Designing a minibinder against TsaE

An arginine stands out on a strand of the target, its long, positively charged side chain sharing the site with glutamates and a patch of leucines and valines. The target is TsaE, a tRNA threonylcarbamoyladenosine biosynthesis protein from Gammaproteobacteria.

Target sequence: MQALGARLARALQAPPAGGCIIYLHGELGAGKTTLVRAILQGLGVSGRIKSPTYTLVEPYALPGGAMAYHFDLYRLADPEELEFLGVRDYFAADALALVEWPERGEGVLPAADVHIHIRYAEGGEGREVLLTPVAGGRHAWLATV

Starting binder sequence: GPGDYIIWRNDRLIPLTEKEFKKFKKKESKFEKRTPEKEQYKTYSKFMDKFEKELEEERRRNR

The predicted pose of the binder on its target:
């Protein structure tokens, strides 16, 4: 996870600068949060990386002035809660959005640019991670991973 | 083209063309249908090893 997160972070920093909406899929304990932390660390987040499980979203200022937002929608009761929180501002064109449990926000979340599926191999054999671009999305950076 | 679809496994990137990815998903679907969910943990690594070997052989033949 750490090596993959570092590679993704490097690719996301490649010019031209731009935002990306990334959905993370996988069962509880599959490694979604670990990968998000690795990406944020690779992007230069040096402070405490907090869990958004109860807050739904945690913002991070990136070197260079852009914002990253980590969503964990596991506890989301109703997708309309996202609209009440004004989350559309968090999906601004230049922002990086890393969304865990995106199915909980179905109907309100914007379309992803990239899907990440994590398959946990029980018994410590590691994880398989599939990165899938969305047609028309902002995923040119995948070619540089 | 290559790298439009990416599988990460064992600290390696396996970039795939669209054609190769469609073949992968078809084979993965058959594996899941033929393998009880309880046993998938034990045998998915073997499925992936076989796919990677076949991919390498096909790419070698097409060089």
């Amino acid at each position: 996870m750490q090596a993959l997160g570092a590679r993704l972070a490097r690719a996301l920093q490649a010019p031209p600068a731009g935002g990306c909406i990334i959905y993370l899929h996988g069962e509880l304990g599959a490694g979604k949060t670990t990968l998000v932390r690795a990406i944020l660390q690779g992007l230069g987040v040096s402070g405490r990386i907090k869990s958004p499980t109860y807050t739904l979203v945690e913002p991070y200022a990136l070197p260079g002035g852009a914002m990253a937002y980590h969503f964990d929608l596991y506890r989301l009761a109703d997708p309309e809660e996202l609209e009440f929180l004004g989350v559309r501002d968090y999906f601004a064109a230049d922002a990086l959005a890393l969304v865990e449990w995106p199915e909980r926000g179905e109907g309100v979340l914007p379309a992803a640019d990239v899907h990440i599926h994590i398959r946990y191999a029980e018994g410590g054999e590691g994880r398989e991670v599939l990165l899938t671009p969305v047609a028309g999305g902002r995923h040119a950076w995948l070619a540089t991973v | 083209g290559p790298g439009d679809y990416i599988i990460w496994r064992n600290d390696r990137l396996i970039p795939l063309t669209e054609k190769e990815f469609k073949k992968f998903k078809k084979k993965e679907s058959k594996f899941e249908k033929r393998t009880p969910e309880k046993e998938q943990y034990k045998t998915y690594s073997k499925f992936m090893d076989k796919f990677e070997k076949e991919l390498e052989e096909e790419r070698r033949r097409n060089r």

The binder has 63 residues. Its first strand pairs with a target strand through backbone hydrogen bonds to Val129 and Leu131, while its helices reach the target's Arg119, Glu122, Glu128 and Leu130. All structures and binding changes here come from computer prediction, with nothing measured in the lab. Each trial alters the running best, which at first is the starting design.

1. What happens when Trp8Arg and Tyr44Leu are made together? Trp8, on the binder's first strand, lies against target Ala3, Leu4, Arg7 and Val129 and shares a backbone hydrogen bond with Val129. Tyr44, on its second helix, touches target Arg119 and Glu128. Result: Computed binding goes down, and the model cannot place the variant reliably. A charge beside target Leu4 and Val129 may be unwelcome, but either substitution could be responsible.

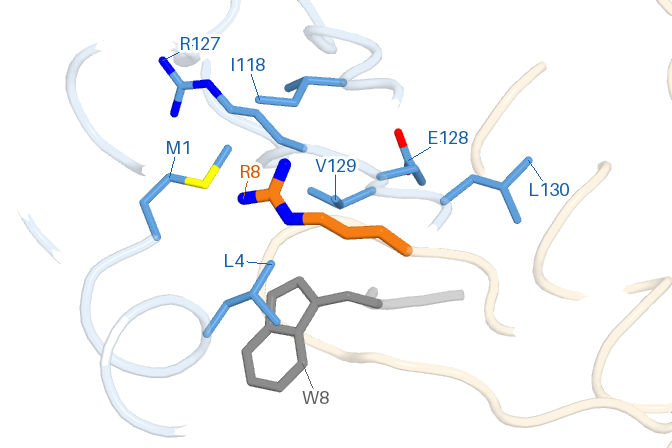
Trp8Arg is overlaid on the earlier pose near target Leu4, Arg127 and Val129, with the old side chain gray, the new one orange and target residues blue. In every panel, a dashed line is a polar contact in that particular model; a bond that most other predictions lack is treated as absent in the text.

2. How does the binder fare with Ile6Gln and Trp8Met? Ile6, also on the first strand, bonds to the backbone of target Leu131 and nestles against Leu131 and Leu142, while Trp8 covers the patch around target Leu4. Result: The pair underperforms in silico. No dependable bound structure emerges. Glutamine brings a polar group among leucines and methionine gives up a broad ring, so both plausibly weaken the hydrophobic packing.

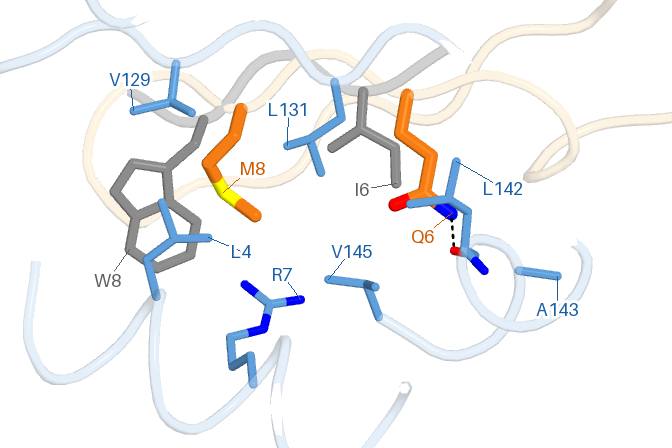
Ile6Gln and Trp8Met are shown with target Leu4, Val129, Leu131 and Leu142.

3. What does Tyr41Glu do? This tyrosine, on the binder's second helix, rests against Glu122 in a target loop. Result: The variant is less likely to bind, by the model, and its position on the target is uncertain. The likely cause is that a packing ring gives way to a negative charge facing another negative charge.

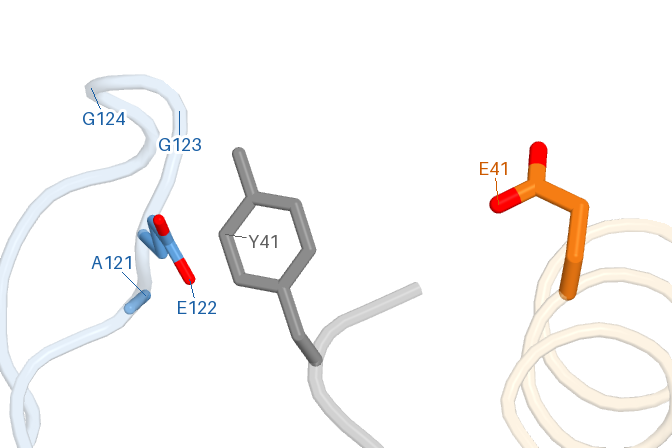
Tyr41Glu is overlaid on the earlier pose beside target Ala121, Glu122, Gly123 and Gly124.

4. What follows from Arg9Lys? Arg9, on the binder's first strand, lies along target Glu128 and forms a salt bridge with it. Result: The substitution is predicted to be harmful. There is no trustworthy complex to inspect. Lysine keeps the charge, so arginine's longer reach or forked hydrogen-bonding tip may matter in this design.

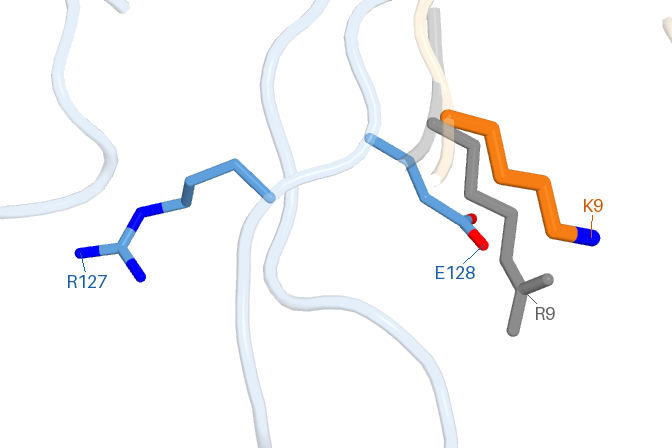
Arg9Lys appears with target Arg127 and Glu128.

5. How does Leu13Pro change things? Leu13 sits on the binder's second strand and touches target Arg7 and Val145. Result: It is expected to reduce affinity, and the starting design remains the running best. The model settles on no clear binding mode. Proline lacks a backbone amide hydrogen and restricts the chain, so it may distort the strand as well as remove leucine's packing.

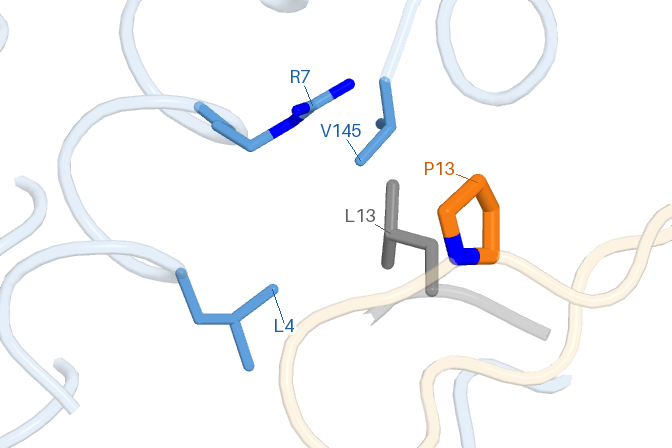
Leu13Pro is shown near target Leu4, Arg7 and Val145.

6. What comes of combining Tyr5Arg with Trp8Tyr? On the binder's first strand, Tyr5 leans on target Thr132 and Pro133, and Trp8 spans target Ala3, Leu4, Arg7 and Val129. Result: Computed binding goes up, and both substitutions enter the running best. Arg5 touches Thr132, while Tyr8 retains Leu4, Val129 and the backbone bond. Target Glu128 loses its bridge to binder Arg9, but gains packing from binder Ile7, a hydrogen bond from Tyr44 and a nearby like charge in Glu28. Binder Gln40 lets go of target Arg119. A smaller ring seems sufficient at position 8, but these mixed changes do not explain the gain, and neither substitution can be credited alone.

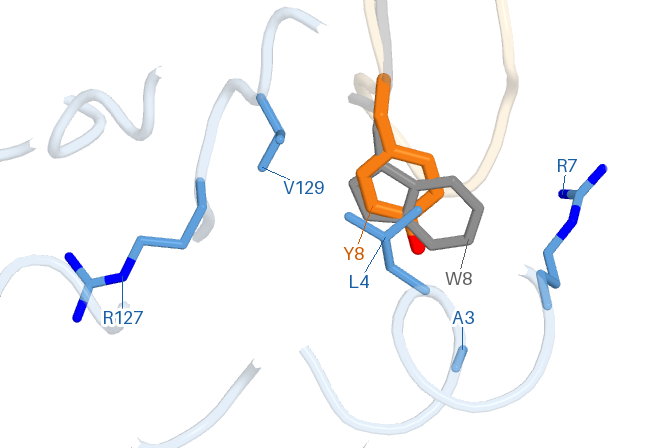
Trp8Tyr is shown with target Ala3, Leu4, Arg7 and Val129.

7. What is the effect of Glu28Ile with Met48Phe? Glu28, on the binder's first helix, forms a salt bridge with target Arg119 but lies near the like charge of target Glu128. Met48, on the second helix, touches that same glutamate. Result: The variant is far less likely to bind, by the model, which finds no convincing placement for it. Losing the bridge may outweigh any relief from repulsion, or the rigid phenylalanine may fit poorly where methionine can bend.

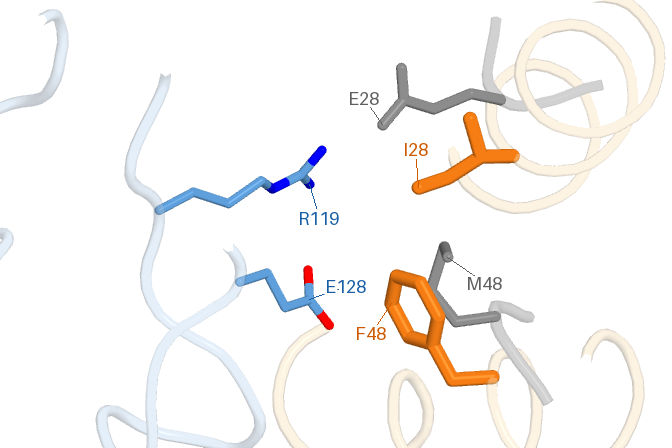
Glu28Ile and Met48Phe appear with target Arg119 and Glu128.

8. What does Gly3Leu bring? Gly3 lies in a loop ahead of the binder's first strand and only grazes target Pro133. Result: Computed binding drops sharply. The bound arrangement is too uncertain to read contacts from. Glycine may permit a backbone shape, or a close approach to the target, that leucine does not.

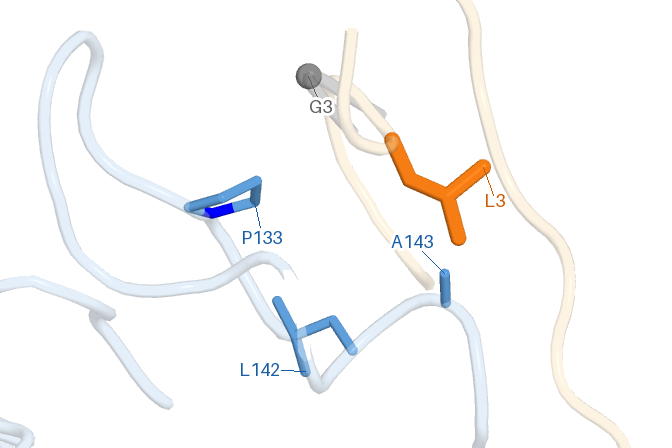
Gly3Leu is shown near target Pro133, Leu142 and Ala143.

9. And what of Gly3Ile? The same binder glycine, at the fringe of target Pro133, now receives a side chain that branches closer to the backbone. Result: This is predicted to be very harmful. Again no reliable complex forms in the model, which suggests that the position has little tolerance for bulk of either shape.

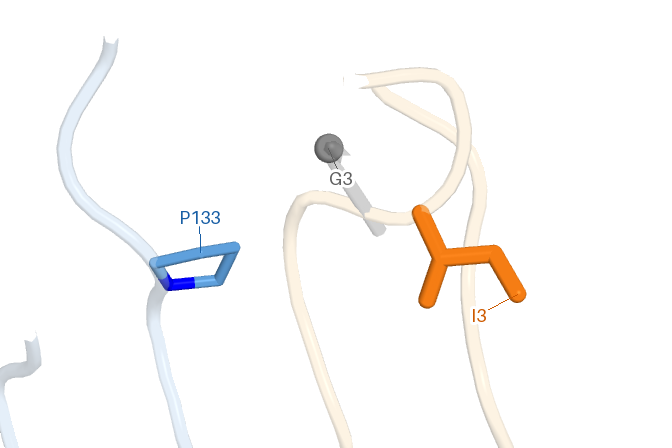
Gly3Ile is overlaid on the earlier pose beside target Pro133.

10. How does the design respond to Pro15Arg? Pro15, on the binder's second strand, has no consistent contact with the target. Result: The variant outperforms the running best by a wide margin in silico and replaces it. Arg15 hydrogen-bonds to the backbone of target Leu142 and Val145 and lies against Ala143. Binder Glu32 loses its bridge to target Arg119, and binder Met48 its contact with Glu128. Arginine probably suits this spot because the end of the target's last helix offers free carbonyl oxygens to a positive hydrogen-bond donor. Removing proline may also help the strand.

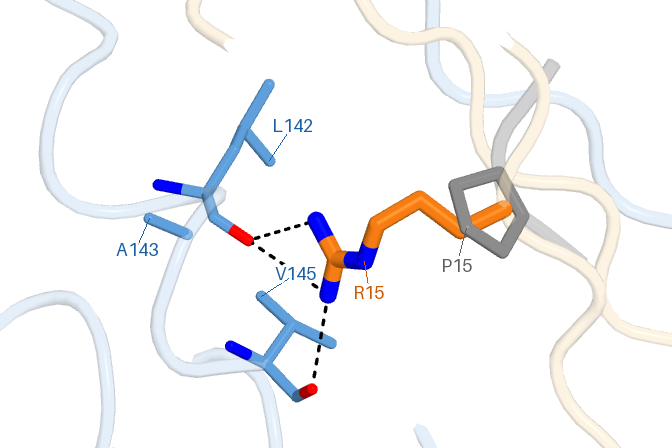
Pro15Arg appears with target Leu142, Ala143 and Val145.

11. What happens with Tyr44Arg? In the running best, binder Tyr44 hydrogen-bonds to target Arg119 and Glu128 and rests on the latter. Result: The substitution is expected to enhance affinity and is carried forward. Arg44 forms a salt bridge with Glu128 and lies against Arg119 despite their like charges. Binder Tyr41 gains packing and a backbone hydrogen bond at target Ala121, and binder Ile6 reaches Val145. Binder Ile7 leaves Glu128, and binder Glu28 leaves both Arg119 and Glu128. The benefit could come from the new bridge or from this wider resettling.

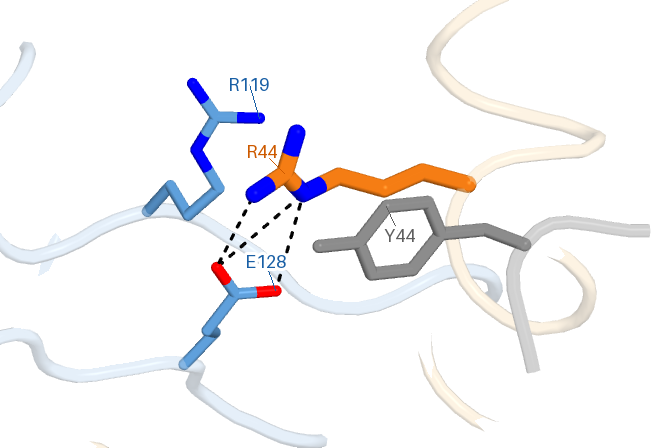
Tyr44Arg is shown with target Arg119 and Glu128.

12. Where does Arg44Met lead? It puts a flexible, uncharged chain in place of the binder arginine that bridges to target Glu128 and flanks Arg119. Result: Computed binding stays about the same, and the running best keeps Arg44. Met44 merely brushes target Glu122. Binder Ile7 picks up target Glu128 and Leu130, and binder Arg9 nears the like charge of Arg119. Binder Arg5 loses Pro133, and Tyr41 loses target Tyr120 and its bond to Ala121. The salt bridge thus appears dispensable, perhaps because packing elsewhere compensates.

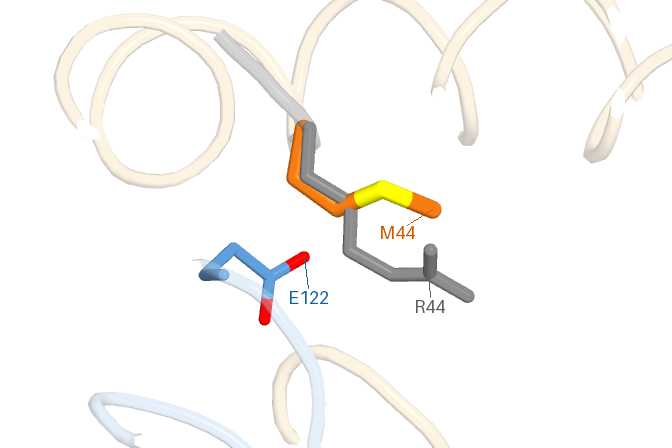
Arg44Met is shown near target Glu122, with the earlier binder overlaid on the new pose.

13. How does Arg44Leu compare? The same binder arginine, lying against target Arg119 and paired with Glu128, becomes a shorter, branched hydrophobic residue. Result: The variant badly underperforms in silico. Leu44 touches target Arg119 and Ala121. Binder Tyr41 loses its hold on Ala121 and Ile6 loses Val145, although binder Glu28 and Glu32 regain bridges to Arg119 and Arg15 bonds to the backbone of Ala143. Since methionine is tolerated, lost charge alone is an unlikely explanation. Leucine's branched shape may instead shift how the helix sits.

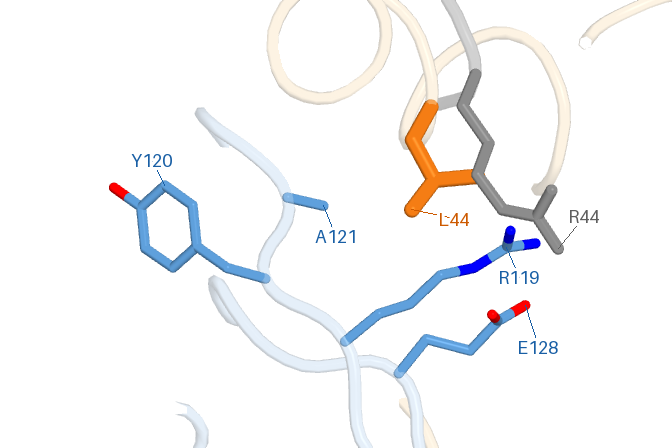
Arg44Leu appears with target Arg119, Tyr120, Ala121 and Glu128.

14. What does Tyr8Arg do by itself? Binder Tyr8 covers target Leu4 and Val129 and pairs with the backbone of Val129. Result: It is expected to reduce affinity greatly. The model gives no credible bound structure. With no second substitution involved, the likely reading is that this hydrophobic patch is poorly served by a charged chain in place of a ring.

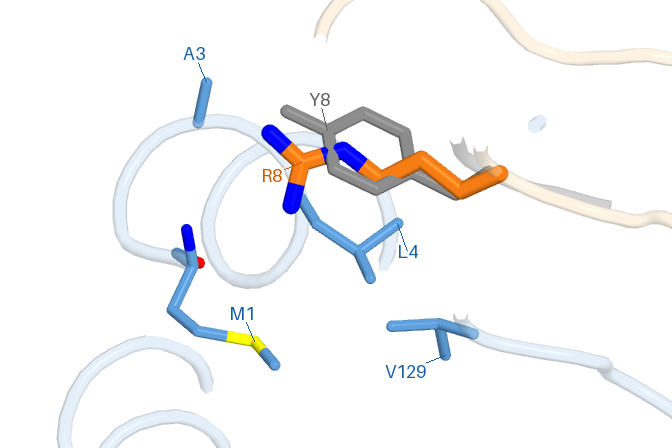
Tyr8Arg is shown with target Met1, Ala3, Leu4 and Val129.

15. What about Gly3Ala together with Tyr8Ile? Binder Gly3 skims target Pro133, and the ring of Tyr8 sits on target Leu4 and Val129. Result: The pair is less likely to bind, by the model. Ala3 lightly touches target Pro133 and His139, while Ile8 keeps tyrosine's contacts and adds Leu131. Binder Arg15 gains a backbone bond at target Ala143, but Tyr41 loses target Tyr120 and Glu28 approaches the like charge of Glu128. The contacts give no clear explanation, and the cost could lie in losing either the glycine or the ring.

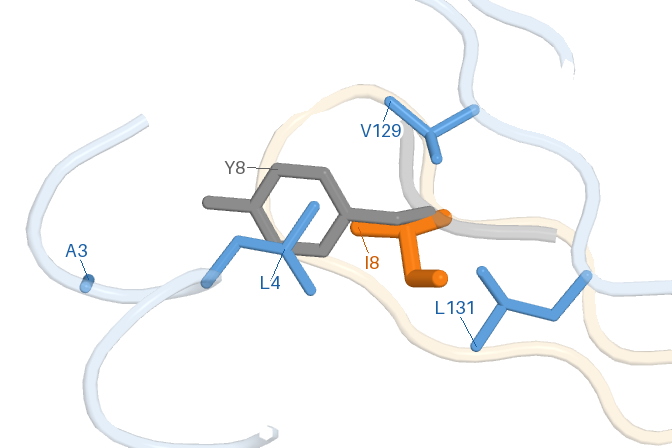
Tyr8Ile appears with target Ala3, Leu4, Val129 and Leu131.

16. How do Ile6Val and Arg15Asp fare together? Binder Ile6 pairs with the backbone of target Leu131 and touches Leu131, Leu142 and Val145. Binder Arg15 now bonds to the backbone of Leu142 and rests on Ala143. Result: Computed binding falls steeply, so the running best stands. Val6 keeps only its contacts with Leu131, and Asp15 has no lasting target contact. Binder Glu28 regains its bridge to target Arg119, but Arg5 loses Leu130, and Tyr41 loses Tyr120 and its bond to Ala121. Valine's shorter reach and aspartate's inability to donate hydrogen bonds to carbonyls may both contribute.

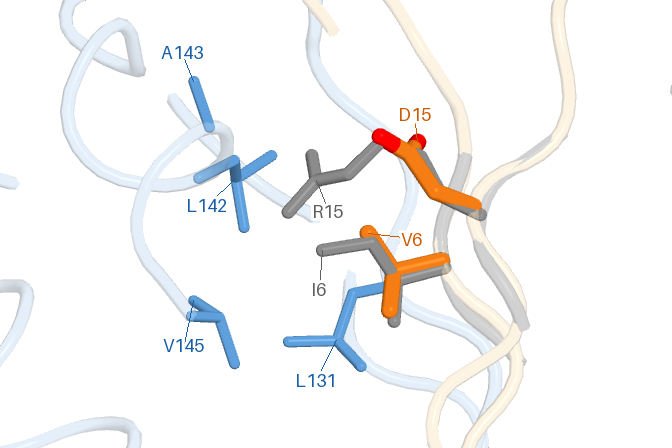
Ile6Val and Arg15Asp are shown with target Leu131, Leu142, Ala143 and Val145.

The overall best is the design from trial 11, carrying Tyr5Arg, Trp8Tyr, Pro15Arg and Tyr44Arg. It far outperforms the starting design in silico, and its interface is predicted with confidence.

Final binder sequence: GPGDRIIYRNDRLIRLTEKEFKKFKKKESKFEKRTPEKEQYKTRSKFMDKFEKELEEERRRNR

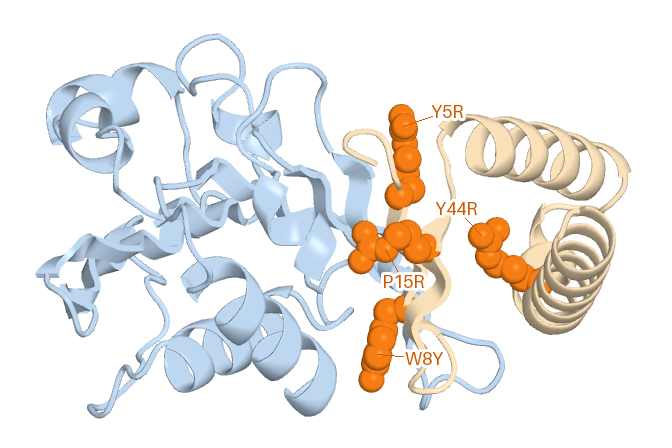
The whole final complex is shown with the target pale blue, the binder pale orange and the side chains that differ from the start as orange spheres.

For this target, the predictions favor a binder strand that pairs with the backbone of Val129 and Leu131 and covers the hydrophobic surface beside them. That means isoleucine at binder position 6 and an aromatic ring at 8, with Tyr8 and Arg5 the best combination tried. On the second strand, they favor Leu13 for packing and Arg15 for hydrogen bonding to the end of the target's last helix, while binder Phe21, never varied, covers target Leu130.

On the charged side of the site, they favor binder Tyr41 against the target's Glu122 loop and a long, flexible side chain at position 44, either arginine or methionine. They disfavor bulk in place of binder Gly3, arginine at 8, proline at 13, glutamate at 41 and leucine at 44, as well as lysine at 9 in the starting design.